A small helical binder has two chemical problems to solve on the surface of bacterial L-fucose mutarotase. It must cover exposed nonpolar atoms with side chains of matching shape, and it must offer new partners to the polar groups that it takes away from water.

The target's sequence: MLKGIPSLLSPELLKIMMEMGHGDELVLGDGNFPAASCAQRLIRLDGHGVPEILDAILSLFPLDTYVDAPVAVMQVADSDPTVPVIWDEYRRIIAKHQPAKIQEIERFAFYDRARKSYAIIATGETALYANIILKKGVVKE

The starting design, an 82-residue minibinder: GLSPAELLREIAREAESFRRWAERNRGSGNRAEAHRQAQRIFARVFEFLDRTEDDPGEEARAMRERARELFVQAERYQRLVQ

Predicted complex (target, then binder):
């Protein structure tokens, strides 16, 4: 345990976040996300929902400012009536730490980005369409 | 090895087998087995999409659409077990 570090951020996750370069991406997958099939580096936080993990990560993780939208969620298909209210929580959390645009990406394009990402966190989130991608920026001093 | 059409037919067979298993196990909570079966299908769909991504033809596009459909079906079957 360290002062100033959220306790759910394991040494392994902290190491990954520190090793990621500018423009590398980190994915948080909901409980149904095919993380094992997609991940280059897999971290399991199955006991936690995405909002909690996202808040902890963004307390330390800079979002990229060289792209229009450094955050992405998975677009709901026209035929799917789901309304992903959890995205409102994401907007509030992001605005708290570093305001940034969220883009919506078509399902299989999302999977393509996830497979190219530096790491994927497998979570216990039960909300549908709760997957989110974060593009790492630079720390400004 | 398998042609793209042959691989797609195998994925369809696996998805149908998974559907039948998932219906028999609806609401059972056997998430580990459902996950294993879904992951096999996901991996084979990704293999198919990777192998065919450079083919702009109408037939290849139709097969990719079919593969994506099978992927979505497998996701649904996984949820039935929960």
């Amino acid at each position: 345990m360290l002062k100033g570090i959220p306790s759910l951020l394991s040494p392994e996750l902290l190491k990954i976040m520190m090793e990621m370069g500018h423009g590398d991406e980190l994915v948080l997958g909901d409980g149904n996300f095919p993380a094992a099939s997609c991940a280059q580096r897999l971290i399991r936080l199955d006991g936690h929902g995405v909002p909690e993990i996202l808040d902890a990560i963004l307390s330390l993780f800079p979002l990229d400012t060289y792209v229009d939208a450094p955050v992405a969620v998975m677009q709901v298909a026209d035929s799917d009536p789901t309304v992903p209210v959890i995205w409102d929580e994401y907007r509030r959390i992001i605005a708290k730490h570093q305001p940034a645009k969220i883009q919506e990406i078509e399902r299989f394009a999302f999977y393509d980005r996830a497979r190219k990402s530096y790491a994927i966190i497998a979570t216990g989130e039960t909300a549908l369409y709760a997957n989110i991608i974060l593009k790492k920026g630079v720390v400004k001093e | 090895g398998l042609s793209p059409a042959e691989l797609l037919r195998e994925i369809a067979r696996e998805a149908e087998s998974f559907r039948r298993w998932a219906e028999r196990n609806r609401g059972s909570g056997n998430r580990a087995e459902a996950h294993r079966q879904a992951q096999r299908i996901f991996a084979r769909v990704f293999e198919f999409l990777d192998r065919t991504e450079d083919d702009p033809g109408e037939e290849a596009r139709a097969m990719r659409e079919r593969a994506r459909e099978l992927f979505v079906q497998a996701e649904r079957y996984q949820r039935l077990v929960q």

All structures and changes in binding described here come from computation, not experiment. Each round mutates the best binder so far, called the template.

Round 1 tries Q39T in helix 2 and Q78S in helix 3. The starting design cannot be placed reliably on the target, so neither glutamine has known contacts. The variant ranks about the same, and the template stays. The backbone of binder Thr39 hydrogen-bonds to target Ser37, while Ser78 finds no lasting partner.

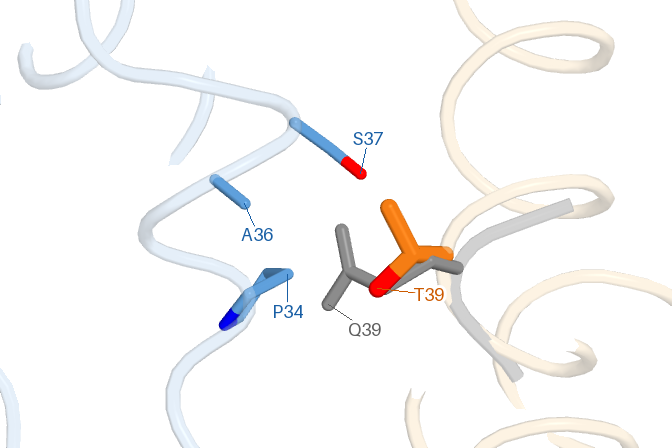
Q39T near target Pro34, Ala36 and Ser37, with the old side chain gray, the new one orange and target residues blue. In every panel, a dashed line is a polar contact in that particular model; the text counts only contacts that most of the models share.

Round 2 makes Q37R in helix 2 and F71M in helix 3, again with no earlier contacts to go on. The result ranks far higher and becomes the template. Binder Met71 lies against the target's Phe108 and Tyr111, whereas Arg37 makes no consistent contact. A flexible methionine may fit these rings better than a rigid phenylalanine, though neither mutation is tested alone.

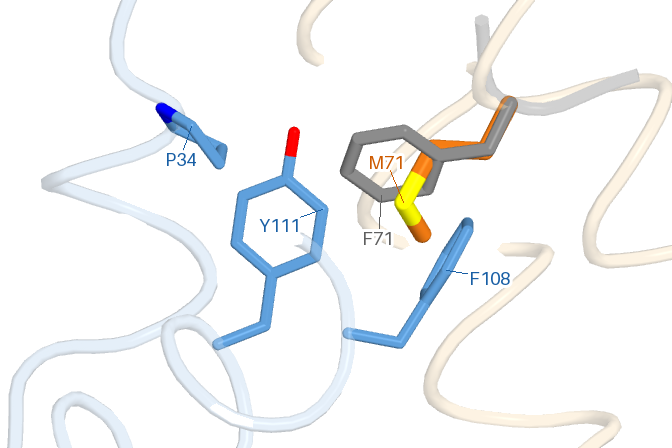
F71M beside target Pro34, Phe108 and Tyr111.

Round 3 brings V72W and R76L. Binder Val72 rests on target Phe108, and Arg76 grazes target Ser79. The ranking hardly moves, so neither is kept. Trp72 reaches the target's Ala77, Asp80 and Arg107, and Leu76 has no stable contact. The tryptophan may simply trade one patch for another.

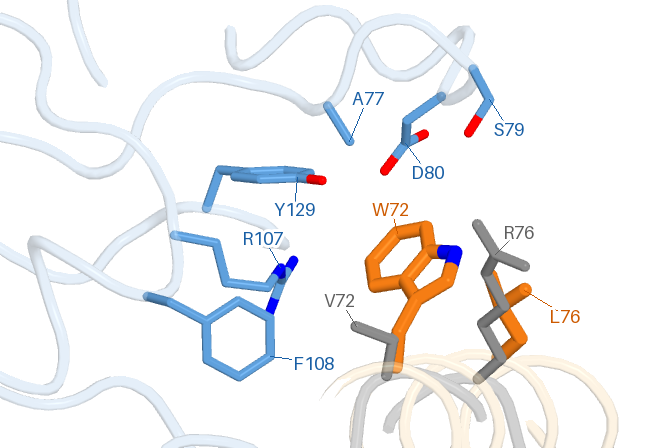
V72W and R76L with target Ala77, Ser79, Asp80, Arg107 and Phe108.

Round 4 combines F46L, R76K and R79E. Binder Phe46, in helix 2, nestles among target Pro34, Ser37, Cys38, Tyr111 and Arg115. Arg76 skims target Ser79, while Arg79 forms a salt bridge with target Asp80 and leans on Leu128. The calculation strongly disfavors the variant and finds no dependable binding position. Leucine may underfill the phenylalanine's site, and glutamate would probably repel Asp80.

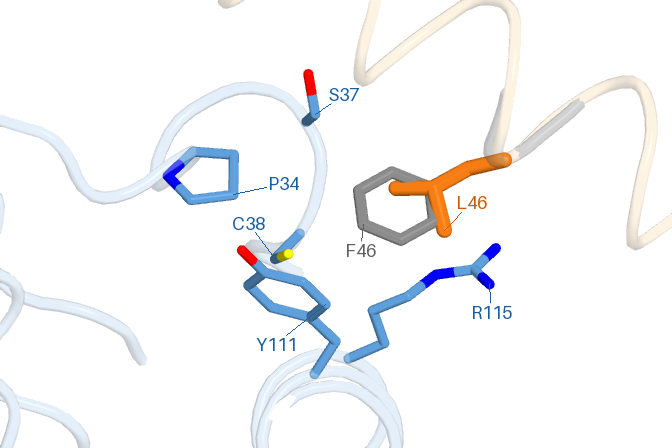
F46L overlaid on the template's pose, among target Pro34, Ser37, Cys38, Tyr111 and Arg115.

Round 5 tests F46Y, M71Q and E75D. Binder Phe46 occupies that same site, Met71 covers target Phe108 and Tyr111, and Glu75 brushes target Asn32 and Arg107. This is expected to be a much weaker binder, and its placement is uncertain. Adding polar groups at two nonpolar contacts is a plausible cause.

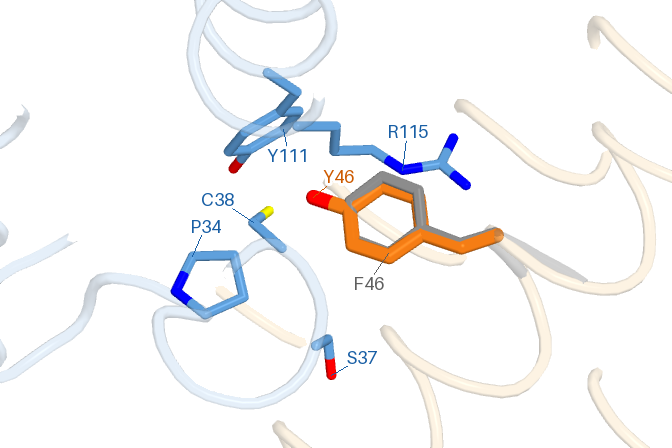
F46Y overlaid on the template's pose, near target Pro34, Tyr111 and Arg115.

Round 6 introduces R9E, Q39N, V45G and L80Q. Of the old residues, only Gln39 engages the target, touching Pro34 and hydrogen-bonding to the Phe33 backbone. The set is strongly favored and becomes the template. Asn39 keeps Pro34 and bonds to the target's Ala36 and Ser37 backbone, as well as the Ser37 side chain.

Elsewhere, binder Phe42 gains target Tyr111, and binder Glu75 and Gln78 engage target Asn32, while Phe46 loses target Pro34 and Met71 loses Tyr111. The shorter amide may let helix 2 settle more snugly, but the gain belongs to the four mutations together.

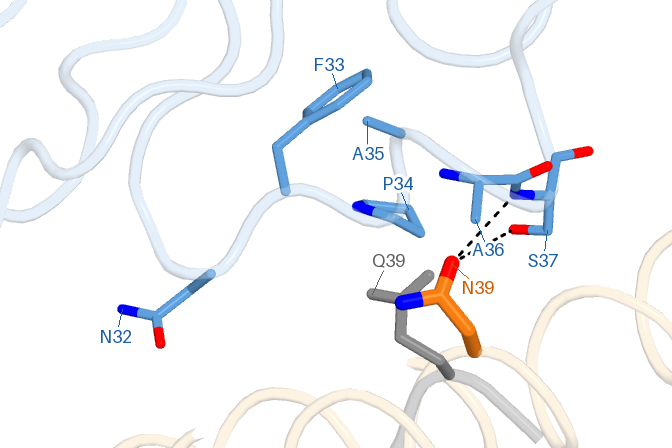
Q39N along the target stretch from Asn32 to Ser37.

Round 7 pairs F46H with Q82D. Binder Phe46 now contacts target Ser37, Cys38, Tyr111 and Arg115, and the terminal Gln82 hydrogen-bonds to target Asn32. The pair ranks far lower. His46 holds only Tyr111 and Arg115, Asp82 loses the hydrogen bond, and binder Asn39 lets go of the target's Ala36 backbone. A smaller, more polar ring probably covers the site less well.

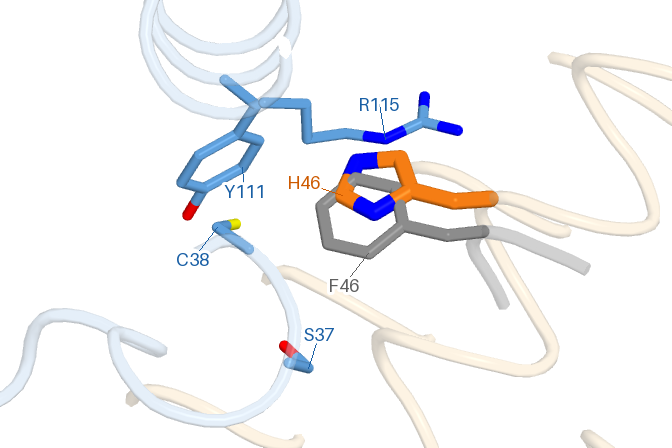
F46H with target Ser37, Cys38, Tyr111 and Arg115.

In round 8, the mutations are A43V and R68Y. Binder Ala43 just reaches target Ser37, and Arg68 lies along target Phe108. Much weaker binding is expected. No trustworthy pose emerges to explain why, though either the branched valine or the stiff ring might crowd the interface.

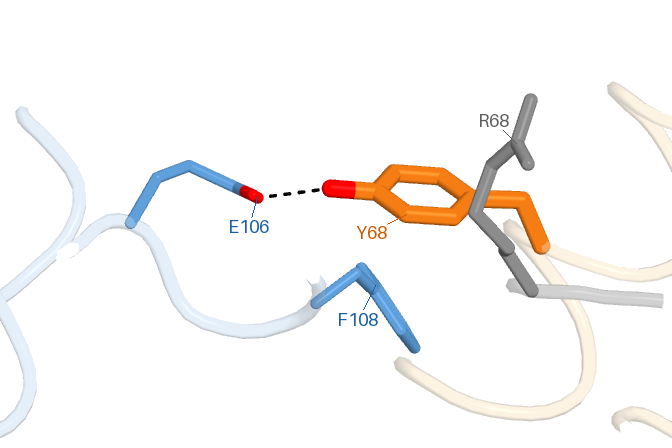
R68Y near target Glu106 and Phe108.

Round 9 applies F42T, D50A, V72R and R79Q. Binder Phe42 sits against target Pro34 and Tyr111, and Val72 against Phe108, while Asp50 and Arg79 form salt bridges with target Arg115 and Asp80, respectively. The variant is heavily disfavored and has no well-defined pose. Giving up both charge pairs and two nonpolar side chains likely removes too much support.

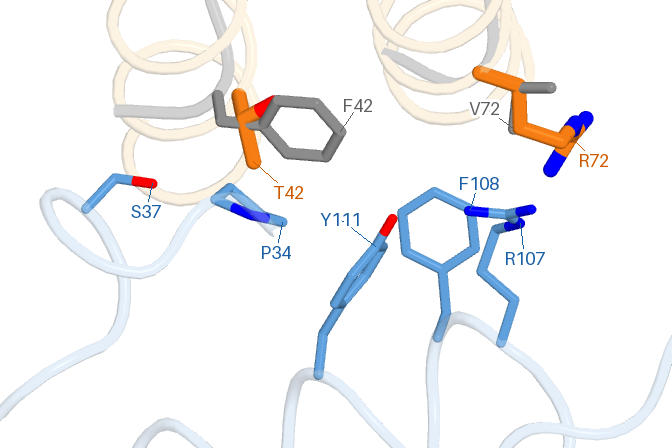
F42T and V72R overlaid on the template's pose, with target Pro34, Phe108 and Tyr111.

Round 10 makes F42N, G45A, R76I and Q78E. Binder Phe42 spans target Pro34 and Tyr111, Gln78 bonds to the target's Asn32 backbone, and Gly45 and Arg76 have no regular partners. It ranks far below the template. Asn42 loses Tyr111, and both Glu78 and Asn39 lose their bonds to the target backbone. New contacts, including a salt bridge from binder Glu75 to target Arg107, apparently cannot compensate.

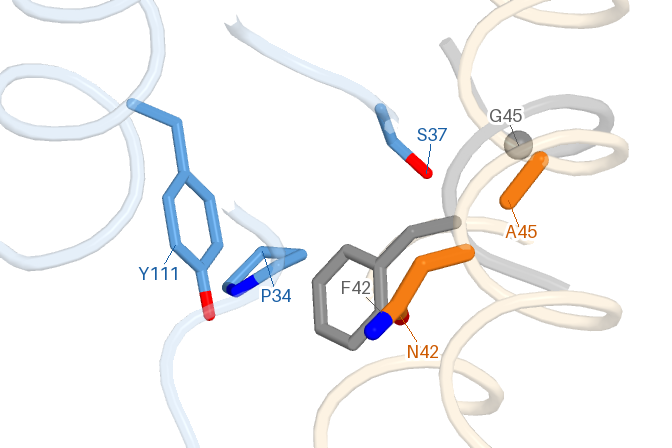
F42N and G45A near target Pro34, Ser37 and Tyr111.

Round 11 tries R68K and E75M, where the old side chains touch target Phe108 and Asn32, respectively. The calculation has no clear preference, and the template stands. Lys68 retains Phe108, and Met75 touches both Asn32 and target Pro34. Long side chains of either kind seem able to supply this packing.

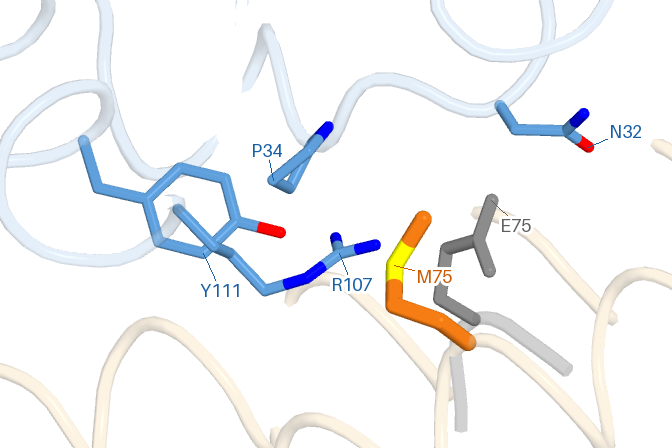
E75M with target Asn32, Pro34, Arg107 and Tyr111.

Round 12 combines F46T, D50S and Q82G, replacing the binder's ring beside target Tyr111, its salt bridge to Arg115 and its terminal hydrogen bond to Asn32. The design is expected to be a far weaker binder. It adopts a different pose, in which Thr46 touches only Tyr111 and the other two positions disengage. These shorter side chains probably cannot reach across the original interface.

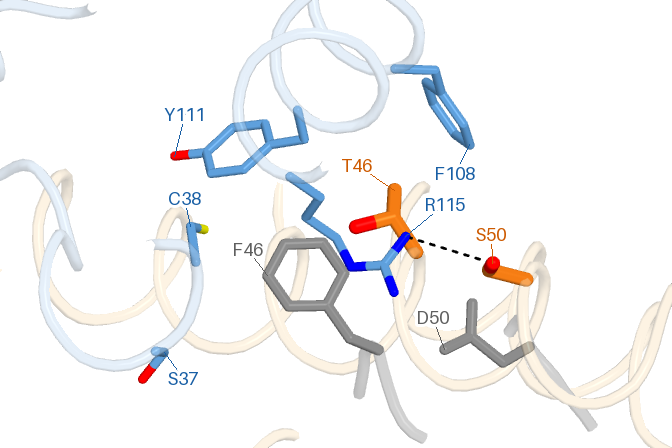
F46T and D50S with target Ser37, Cys38, Phe108, Tyr111 and Arg115.

Round 13 tests F42M and F46W, changing both binder phenylalanines that meet target Tyr111. The ranking falls sharply. Met42 preserves contact with target Pro34 and Tyr111, while Trp46 exchanges target Ser37 and Cys38 for Phe108. Binder Glu75 and Gln78 also lose interactions with target Asn32, suggesting that shape matters here beyond nonpolar bulk.

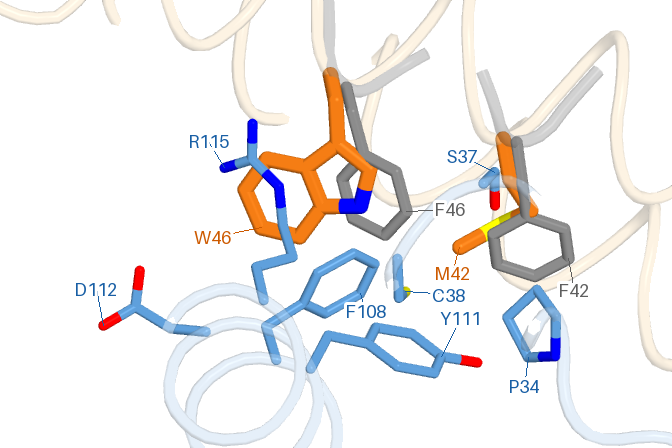
F42M and F46W among target Pro34, Ser37, Cys38, Phe108, Tyr111 and Arg115.

Round 14 introduces R31N, F42L, E75P and Q78E. Binder Arg31 lightly contacts target Thr126, Phe42 covers target Pro34 and Tyr111, and Glu75 and Gln78 meet target Asn32. The calculation strongly disfavors this set and cannot place it with confidence. Proline may distort helix 3, compounding the loss of the aromatic ring.

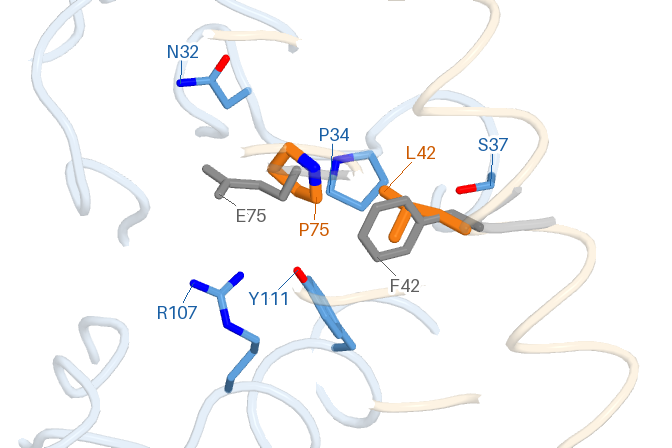
F42L and E75P overlaid on the template's pose, near target Asn32, Pro34 and Tyr111.

Round 15 brings F46N and R68N. Binder Phe46 reaches from target Ser37 and Cys38 to Tyr111 and Arg115, and Arg68 rests on target Phe108. The variant ranks much lower, with no reliable pose. Short, polar asparagines presumably offer too little surface to the target's rings.

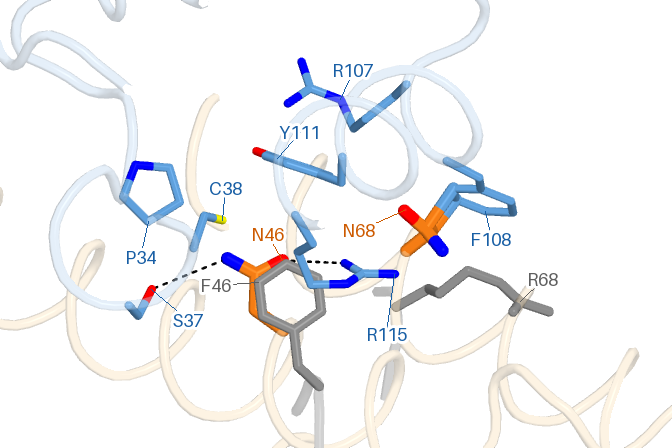
F46N and R68N with target Ser37, Cys38, Phe108, Tyr111 and Arg115.

Round 16 makes H35Q, F48L and E65R. Binder His35 sits at the fringe of target Gly31, Phe33 and Arg44, while Phe48 and Glu65 have no persistent target contacts. This design is expected to be a stronger binder and becomes the template. Gln35 hydrogen-bonds to the target's Gly31 backbone and to Arg44, and the other two positions stay unengaged. The flexible amide is a likely contributor, although it is not tested alone.

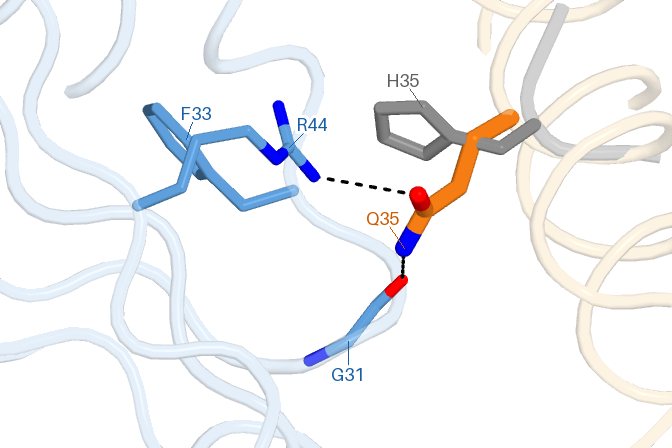
H35Q beside target Gly31, Phe33 and Arg44.

Round 17 applies R19E, E47R, R61S and M63L, all at positions without a stable target partner. The ranking is essentially unchanged, and none is carried forward. The new residues also stay off the target, which may explain the tie. Elsewhere, binder Glu75 gains a salt bridge to target Arg107, and Asn39 loses its packing against target Pro34.

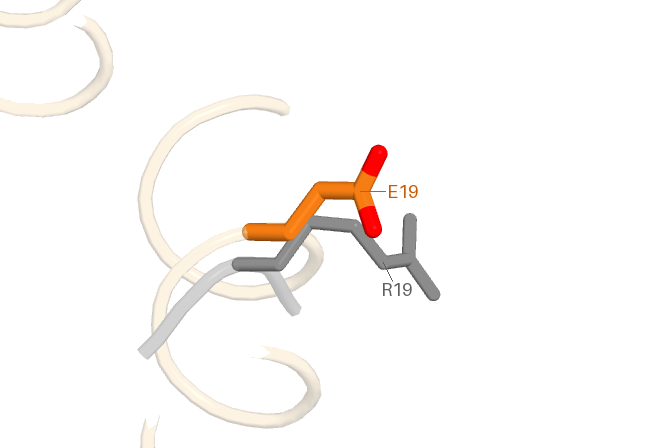
R19E, with no target residue near enough to be drawn.

Round 18 combines Q35E, F42Y, F46L and R79K. Binder Gln35 bonds to target Gly31 and Arg44, both phenylalanines contact target Tyr111, and Arg79 pairs with target Asp80. The variant is strongly disfavored, and its position on the target is unresolved. Each swap looks conservative, but together they may disturb both packing and hydrogen-bond geometry.

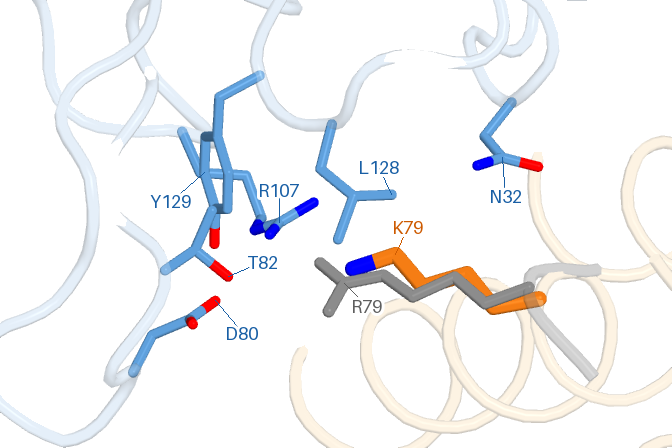
R79K near target Asn32, Asp80, Arg107 and Leu128.

The best design is the template from round 16, which carries R9E, H35Q, Q37R, Q39N, V45G, F48L, E65R, F71M and L80Q. It ranks far above the start and has a confidently predicted interface.

Its sequence: GLSPAELLEEIAREAESFRRWAERNRGSGNRAEAQRRANRIFARGFELLDRTEDDPGEEARAMRRRARELMVQAERYQRQVQ

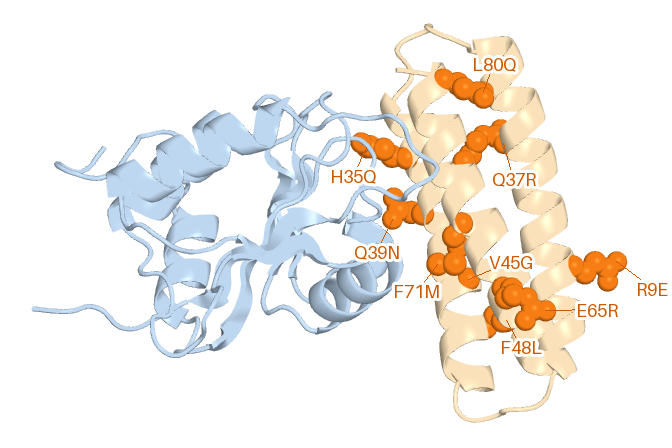
The whole final complex, with the target pale blue, the binder pale orange and side chains that differ from the start as orange spheres.

Against this target, the predictions favor a nonpolar center bordered by polar contacts. On binder helix 2, that means Phe42 against target Pro34 and Tyr111, and Phe46 against target Ser37, Cys38, Tyr111 and Arg115. The amides of binder Gln35 and Asn39 bond to the target's backbone and to Arg44 and Ser37. On helix 3, binder Met71, Val72 and Arg68 cover target Phe108, while Gln78 and the terminal Gln82 hydrogen-bond to target Asn32. An acid at binder position 50 and an arginine at 79 complement the target's Arg115 and Asp80.

The calculations argue against replacing either phenylalanine, removing those salt bridges, or putting tyrosine or asparagine at binder position 68. Every such variant ranks far lower, although each also carries other mutations. There appears to be more freedom away from the interface, and for lysine at binder position 68, tryptophan at 72 or methionine at 75.